Scientist: The binder covers a patch of strands and loops on a DUF3108 domain-containing protein from Pseudoalteromonas, where exposed hydrophobic side chains lie among charged ones.

The target is: MQFLMAKFFQSKALQSKFLMGAVLTSALFSPFISATPTQLHSYQAEYDILRQGERHGSAFRRLNVSEQGCELSYKSDIKWMIFNDKRSEHAEFHCTNGDIKPLSYVMERTGTGPDRKYTLNFNHDKKQVMSNRSKYPLEINWETGVQDLMTYQAKMRLDLMAGKKVFDYPIVDKKGKARHYKFEILGTETITLPYGNVETIKAKRVYNSDKRQALAWFAPSMDYLLVRMWKGEKGVEQFDVQLKSYQVIK

The starting minibinder, of 63 residues, is: MTFEEYATDDVLKVMRKEFTDFGSDFGFDVDLSDEDVRNFTRRKFDAGDEEAFALVERLLAEQ

Co-folded model of the target and the binder:
Amino acid sequence: MQFLMAKFFQSKALQSKFLMGAVLTSALFSPFISATPTQLHSYQAEYDILRQGERHGSAFRRLNVSEQGCELSYKSDIKWMIFNDKRSEHAEFHCTNGDIKPLSYVMERTGTGPDRKYTLNFNHDKKQVMSNRSKYPLEINWETGVQDLMTYQAKMRLDLMAGKKVFDYPIVDKKGKARHYKFEILGTETITLPYGNVETIKAKRVYNSDKRQALAWFAPSMDYLLVRMWKGEKGVEQFDVQLKSYQVIK
Amino acid sequence: MTFEEYATDDVLKVMRKEFTDFGSDFGFDVDLSDEDVRNFTRRKFDAGDEEAFALVERLLAEQ
């Protein structure tokens, strides 16, 4: 879901007017600190992909958590008139002790137009990323907490569980540049989805201009699962992805 | 009819435009080469996609 939208809206430059001022209000902490660890649990979820109220496809997401690490899988299938787009993403990452470290990332796209495959392999000891599109390590400024397009989603869920107020994720793109995906919490609301009525925390992605808009809704009752995403450009809706089913895997 | 007989310049032009419009509507990157356009047109032709044939016929008539 977010990958489908992020890949198509990945600009060459992520410029943000997001000021870190929101961090200034988080200095007041209670002396009673919960020791409940934040952690991810295995699940699967299915979404409807809508545009202007009509369903044009579906998405499926699965997280597997094990002692060997985490695997996050995504696929989507959009059909409109004679055209279709099928995407899959797979990420393997370290996910223990509340830490998210990407190891490998694969995206494949088929359907109308050219087939595409994009891979990243992270070496944390050398602070290098290899891509299937280059003979050499990507020329990146390796930032602490670097993520791929799938793993930042897992990191954001952990940050929401921990009650963080600032959401800013360095993402390695296919051109070897770290892009920053930034989000601002807008509040809470109950929304109606194909799944049912769900209490959510609503966020917006912070862009450097008003050209693009993205909204995301996360459900505390589902370990802060992303249950809806709306995306638009110049005020015109591109898609609206809504949770249809959710199952915890034990 | 062969694909070469079907895939005239006019057919490929309308196919490129319609796919570009689809990509824009859903926020897809649609920078397509001439070979890309020809290849997906061939896939629709080889599949006998009646919806694609009807769309192309309608769009050609509107030119």
């Amino acid at each position: 879901m977010q990958f489908l939208m992020a890949k198509f809206f990945q600009s060459k430059a992520l410029q943000s007017k997001f000021l870190m001022g929101a961090v200034l209000t988080s200095a007041l902490f209670s002396p009673f600190i919960s020791a409940t660890p934040t952690q991810l649990h295995s699940y699967q979820a299915e979404y409807d992909i809508l545009r202007q109220g009509e369903r044009h496809g579906s998405a499926f997401r699965r997280l597997n958590v094990s002692e060997q690490g985490c695997e996050l899988s995504y696929k989507s299938d959009i059909k409109w008139m004679i055209f279709n787009d099928k995407r899959s993403e797979h990420a393997e990452f370290h996910c223990t002790n509340g830490d998210i470290k990407p190891l490998s990332y694969v995206m494949e796209r088929t359907g109308t137009g050219p087939d595409r495959k994009y891979t990243l392999n992270f070496n944390h000891d050398k602070k290098q990323v290899m891509s299937n599109r280059s003979k050499y390590p990507l020329e990146i400024n390796w930032e602490t907490g670097v993520q791929d397009l799938m793993t930042y989603q897992a990191k954001m869920r952990l940050d929401l569980m921990a009650g963080k107020k600032v959401f800013d994720y360095p993402i390695v793109d296919k051109k070897g540049k770290a892009r920053h995906y930034k989000f601002e919490i807008l509040g809470t609301e109950t929304i109606t989805l194909p799944y049912g009525n769900v209490e959510t925390i609503k966020a917006k992605r912070v862009y450097n201009s008003d050209k693009r808009q993205a909204l995301a809704w996360f459900a505390p009752s589902m370990d802060y699962l992303l249950v809806r995403m709306w995306k638009g450009e110049k005020g015109v809706e591109q898609f609206d992805v809504q949770l249809k089913s959710y199952q915890v895997i034990k | 009819m062969t694909f070469e007989e079907y895939a005239t310049d006019d057919v490929l032009k309308v196919m490129r435009k319609e796919f570009t419009d689809f990509g824009s509507d859903f926020g897809f990157d649609v920078d397509l080469s001439d070979e890309d356009v020809r290849n997906f047109t061939r896939r629709k032709f080889d599949a006998g996609d009646e919806e694609a044939f009807a769309l192309v016929e309608r769009l050609l008539a509107e030119q």

How do they meet?

Colleague: The binder's first helix lies across target Ile78, Trp80 and Phe83. Its second reaches the target loop from Gly111 to Pro114, and its third rests against target Ile82. All structures and outcomes here are predictions from a modelled interface, not measurements.

Scientist: What happens with tyrosine in place of Lys44, in the second helix?

Colleague: The lysine touches target Ile82 and hydrogen-bonds to its backbone. With tyrosine, the modelled interface deteriorates. The new pose is too uncertain to explain why, and the starting design stays.

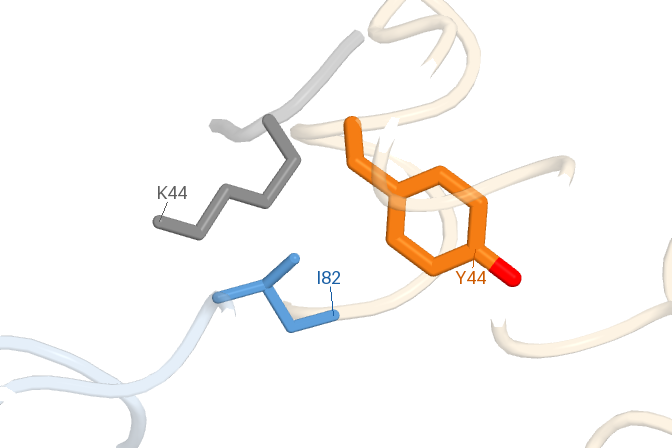
Tyrosine in place of Lys44 near target Ile82, with the old side chain gray, the new one orange and target residues blue. Here and below, any dashes link polar atoms that lie close in one sampled model; the description keeps to bonds found in a majority of the models.

Scientist: And methionine in place of Phe19, in the first helix?

Colleague: The ring contacts target Phe83, Thr112 and Gly113. This replacement outperforms the start in silico by a wide margin, becoming the best design so far. Methionine keeps Phe83 and Thr112, while binder Phe22, Phe40 and Leu55 gain contacts. A flexible hydrophobic chain may let its neighbors settle closer.

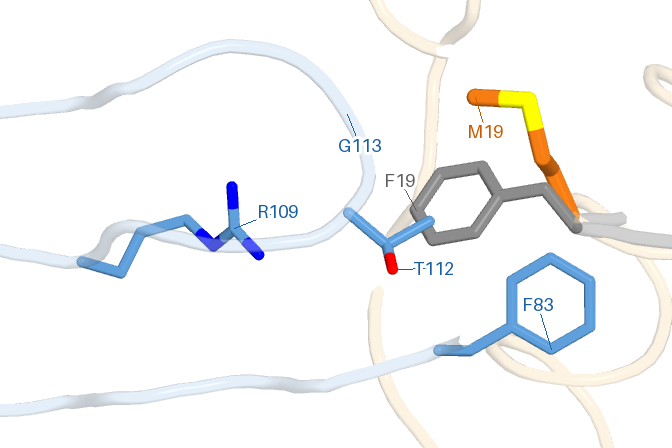
Methionine in place of Phe19, with target Phe83, Thr112 and Gly113.

Scientist: Building on that, what about serine in place of Asp25 and valine in place of Leu55?

Colleague: Asp25, in the first helix, meets target Arg51; Leu55, in the third, touches target Met81, Ile82 and Phe83. The pair is computed to be unfavorable and is dropped. Serine keeps only the backbone hydrogen bond to Arg51, and valine misses Phe83. Either loss of packing could be responsible.

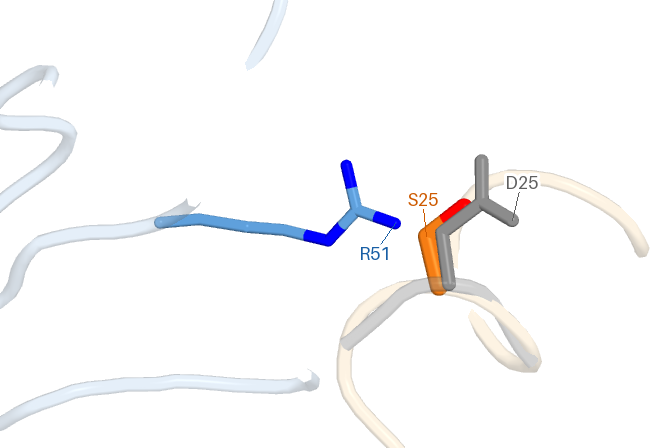
Serine in place of Asp25 beside target Arg51, with the old binder laid onto the new pose.

Scientist: What of valine in place of Phe26, with isoleucine in place of Gly27?

Colleague: Phe26 ends the first helix against target Arg51, His56, Ile78 and Trp80, while Gly27, in the following loop, grazes target Lys231 and Gln238. The modelled interaction gets much weaker, so neither is kept. Valine reaches only target Ile78 and Asp85, isoleucine brushes target Arg87, and binder Asp25 and Phe28 lose contacts. Removing the ring, restricting the loop, or both may unsettle this stretch.

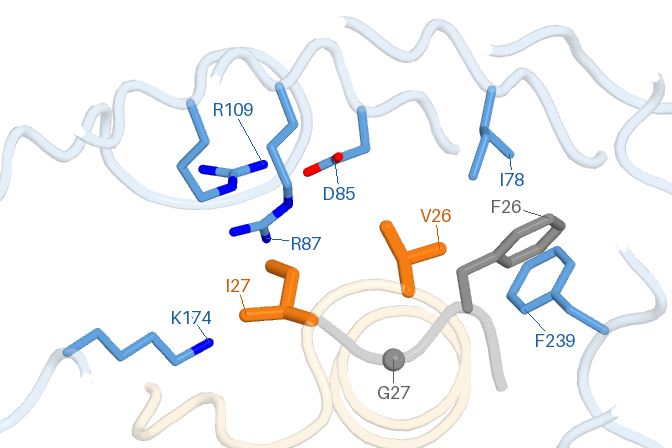
Valine in place of Phe26 and isoleucine in place of Gly27 near target Ile78, Asp85 and Arg87, with the old binder overlaid on the new pose.

Scientist: How does tyrosine in place of Phe28 fare?

Colleague: That loop residue lies against target Ile78, Asp85 and Arg87. The variant is less likely to bind, by the model, and is set aside. Tyrosine retains Asp85 and Arg87 but leaves Ile78; perhaps the added hydroxyl is hard to accommodate.

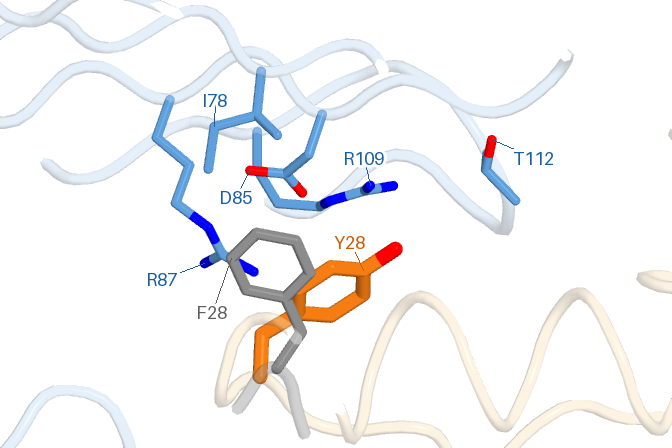
Tyrosine in place of Phe28, with target Ile78, Asp85 and Arg87.

Scientist: And tyrosine in place of Gly23, in the first helix?

Colleague: The glycine has no consistent target contact. The modelled interface improves, making this the best design so far. Tyrosine meets target Asp85, Thr112 and Gly113, hydrogen-bonding to the Gly113 backbone. Binder Val30 gains target Arg109 and binder Arg43 bonds to the Thr112 backbone, though binder Phe22 loses Thr112. The ring probably fills vacant space, and replacing glycine may steady the helix.

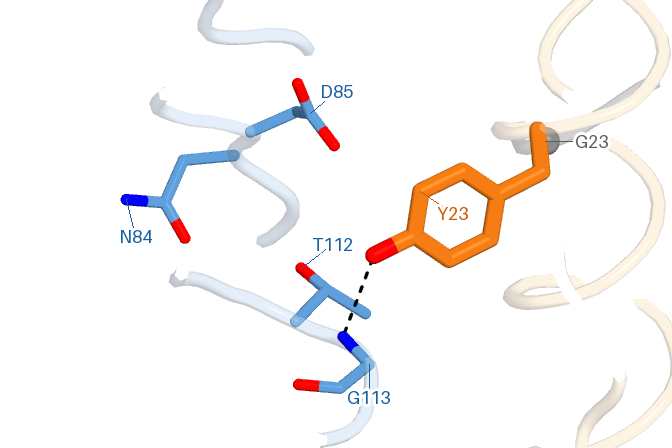
Tyrosine in place of Gly23, with target Asp85, Thr112 and Gly113.

Scientist: What about phenylalanine in place of that Tyr23?

Colleague: This removes the hydroxyl from the residue bonded to target Gly113. The modelled interaction is about unchanged, and tyrosine stays. Phenylalanine touches only target Thr112, and binder Val30 shifts from target Arg109 to Pro114. The ring seems to matter more than the hydrogen bond.

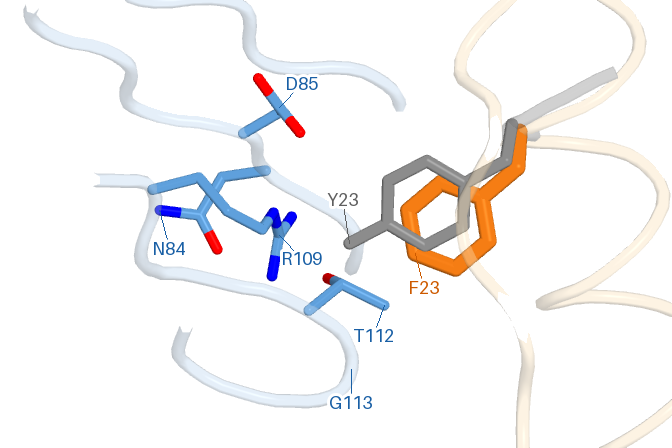
Phenylalanine in place of Tyr23, with target Asp85, Thr112 and Gly113.

Scientist: The next step puts alanine in place of Glu18 and leucine in place of Phe28. What follows?

Colleague: Glu18, in the first helix, touches target Phe83; Phe28 meets target Ile78, Asp85 and Arg87. Together the replacements are computed to be favorable, and both join the best design so far. Alanine keeps Phe83 and leucine only Asp85, while the backbone of binder Ser24 gains a hydrogen bond to target Gln238. Alanine may suit a helix beside an aromatic ring, or leucine may ease the loop's fit, but neither can be credited alone.

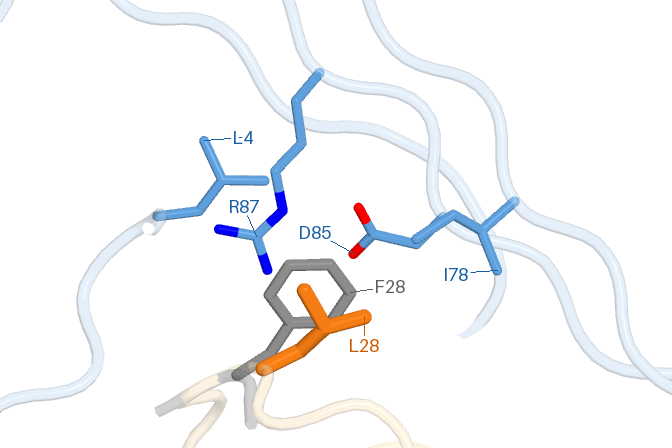
Leucine in place of Phe28, with target Ile78, Asp85 and Arg87.

Scientist: And glycine in place of Phe22?

Colleague: From the first helix, that ring spans target Ile78, Trp80, Phe83, Asn84 and Asp85. The variant underperforms in silico and is dropped. Glycine hardly reaches Trp80, and although binder Tyr23 now touches that residue, it apparently cannot make up for the missing ring.

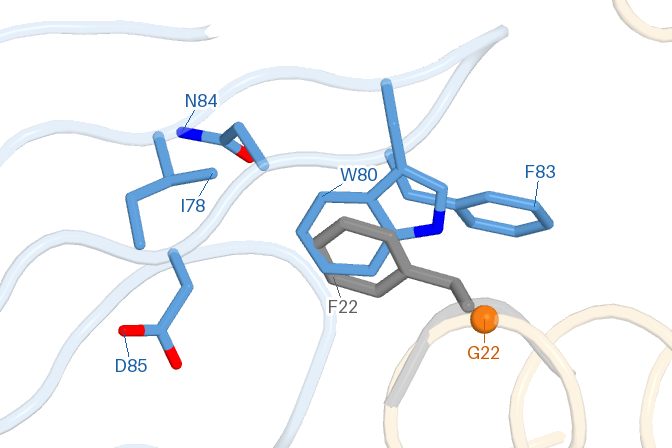
Glycine in place of Phe22, with target Ile78, Trp80 and Phe83.

Scientist: What does valine in place of Asp49 do?

Colleague: Asp49, in the loop before the third helix, only skims target Ile82. The modelled interface holds about level, so aspartate stays. Valine also just skims Ile82, suggesting this position is too peripheral for added hydrophobicity to help.

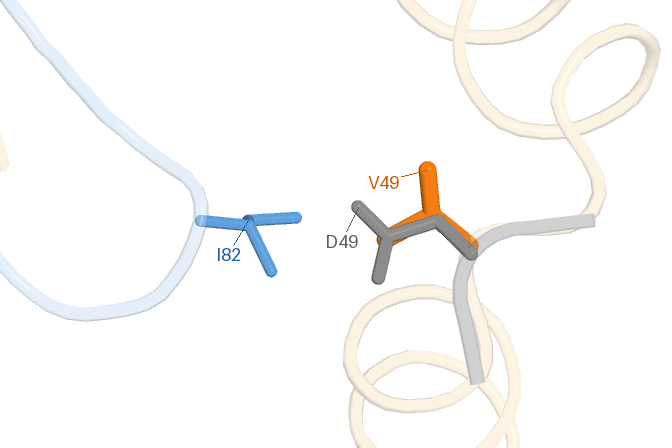
Valine in place of Asp49, with target Ile82.

Scientist: How about leucine in place of Phe22, plus glutamine in place of Val30?

Colleague: Phe22 covers the patch around target Trp80, and the loop residue Val30 touches target Arg109. The modelled interface deteriorates sharply, and neither is retained. Leucine holds only target Trp80 and Phe83, glutamine still meets Arg109, and binder Tyr23 loses its packing against target Gly113. Reduced coverage by leucine is a plausible cause, though glutamine may contribute.

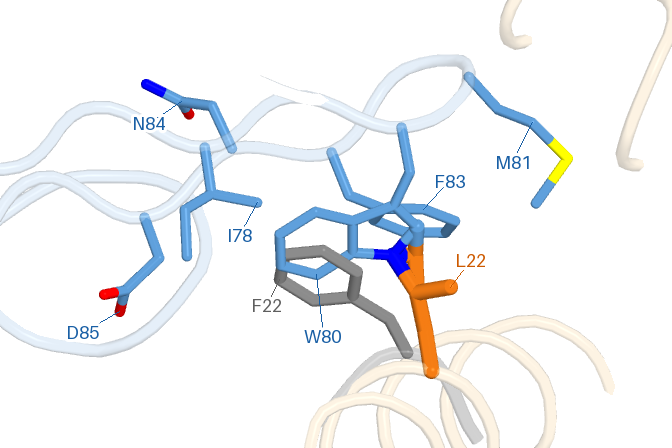
Leucine in place of Phe22, with target Ile78, Trp80, Phe83 and Asp85.

Scientist: And serine in place of Gly27, with valine in place of Glu51?

Colleague: Gly27 lightly touches target Lys231 and Gln238; Glu51, in the third helix, rests on target Ile82. Predicted binding is much the same, so the best design so far stands. Serine hydrogen-bonds to Lys231 and Gln238 and touches target Phe239, valine keeps Ile82, and salt bridges form elsewhere. These added contacts don't explain the flat result.

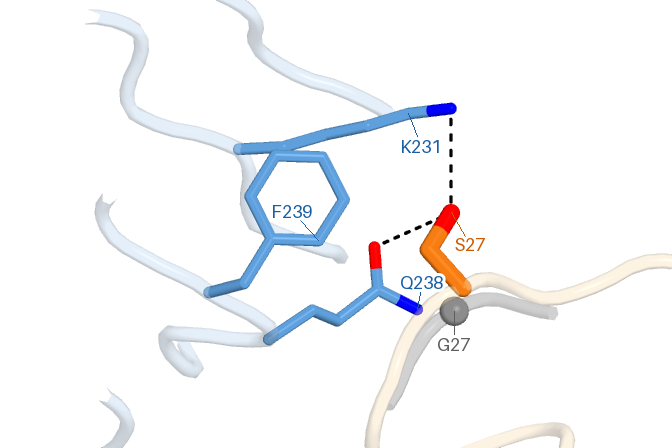
Serine in place of Gly27, with target Lys231, Gln238 and Phe239.

Scientist: What comes of alanine in place of Phe22 and histidine in place of Tyr23?

Colleague: These neighbors cover the target's Trp80 patch and its loop at Thr112 and Gly113. The modelled interaction gets weaker, and both replacements are discarded. Alanine touches target Trp80 and Phe83, with a backbone hydrogen bond to Trp80. Histidine meets Trp80 and Thr112 but lacks the Gly113 bond. The smaller pair probably fills this space less well.

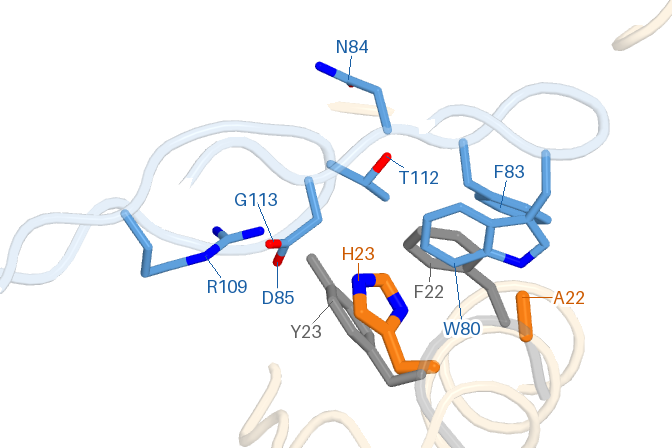
Alanine in place of Phe22 and histidine in place of Tyr23, with target Trp80, Phe83 and Thr112.

Scientist: What about lysine in place of Gly27, on its own?

Colleague: Again the glycine just brushes target Lys231 and Gln238. Lysine is computed to be unfavorable, so glycine stays. It touches Gln238 and forms a salt bridge with target Glu233, but also approaches target Arg212. Repulsion between like charges, or lost loop flexibility, may outweigh the bridge.

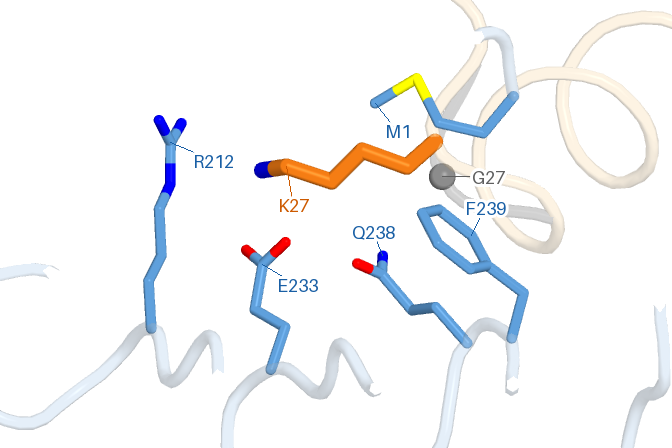
Lysine in place of Gly27, with target Arg212, Glu233 and Gln238.

Scientist: And asparagine in place of Met19?

Colleague: The methionine sits against target Phe83 and Thr112. By the model, this variant is less likely to bind, and it is not kept. Asparagine retains only Phe83, and binder Met15 loses target Ile82. A short polar side chain seems ill suited to this largely hydrophobic spot.

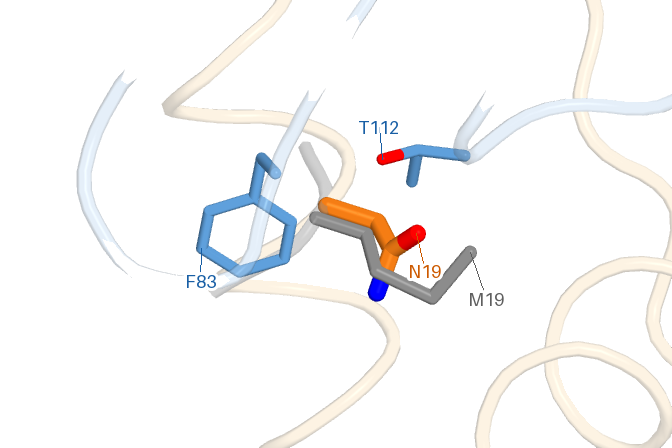
Asparagine in place of Met19, with target Phe83 and Thr112.

Scientist: Which design is best overall?

Colleague: The one with alanine in place of Glu18, methionine in place of Phe19, tyrosine in place of Gly23 and leucine in place of Phe28. It far outperforms the start in silico, with a confidently predicted interface.

Its sequence is: MTFEEYATDDVLKVMRKAMTDFYSDFGLDVDLSDEDVRNFTRRKFDAGDEEAFALVERLLAEQ

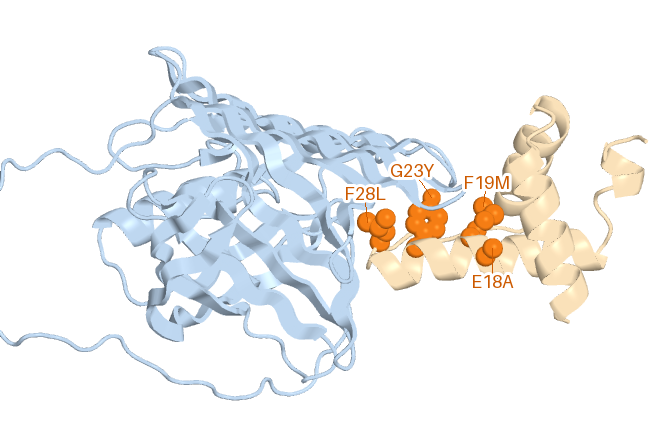
The whole final complex, with the target pale blue, the binder pale orange and side chains that differ from the start as orange spheres.

Scientist: So what does this target want from a binder?

Colleague: The predictions favor a first helix with broad hydrophobic coverage. Binder Phe22 and Phe26 supply aromatic rings over target Ile78 and Trp80, although Phe26 changes only alongside another replacement. At binder position 19, flexible methionine suits target Phe83 better than phenylalanine or asparagine. Position 23 favors a ring reaching target Thr112, with tyrosine and phenylalanine about equal. Binder Ala18 and Leu28 are favored as a pair, while Phe40 and Leu55 extend the packing around target Ile82 and Phe83.

They argue against shrinking the binder's central aromatics, against tyrosine at positions 28 or 44, and against lysine at 27, near target Arg212. Extra hydrogen bonds and salt bridges at the rim do not reliably strengthen predicted binding; the fit over the hydrophobic patch appears to matter more.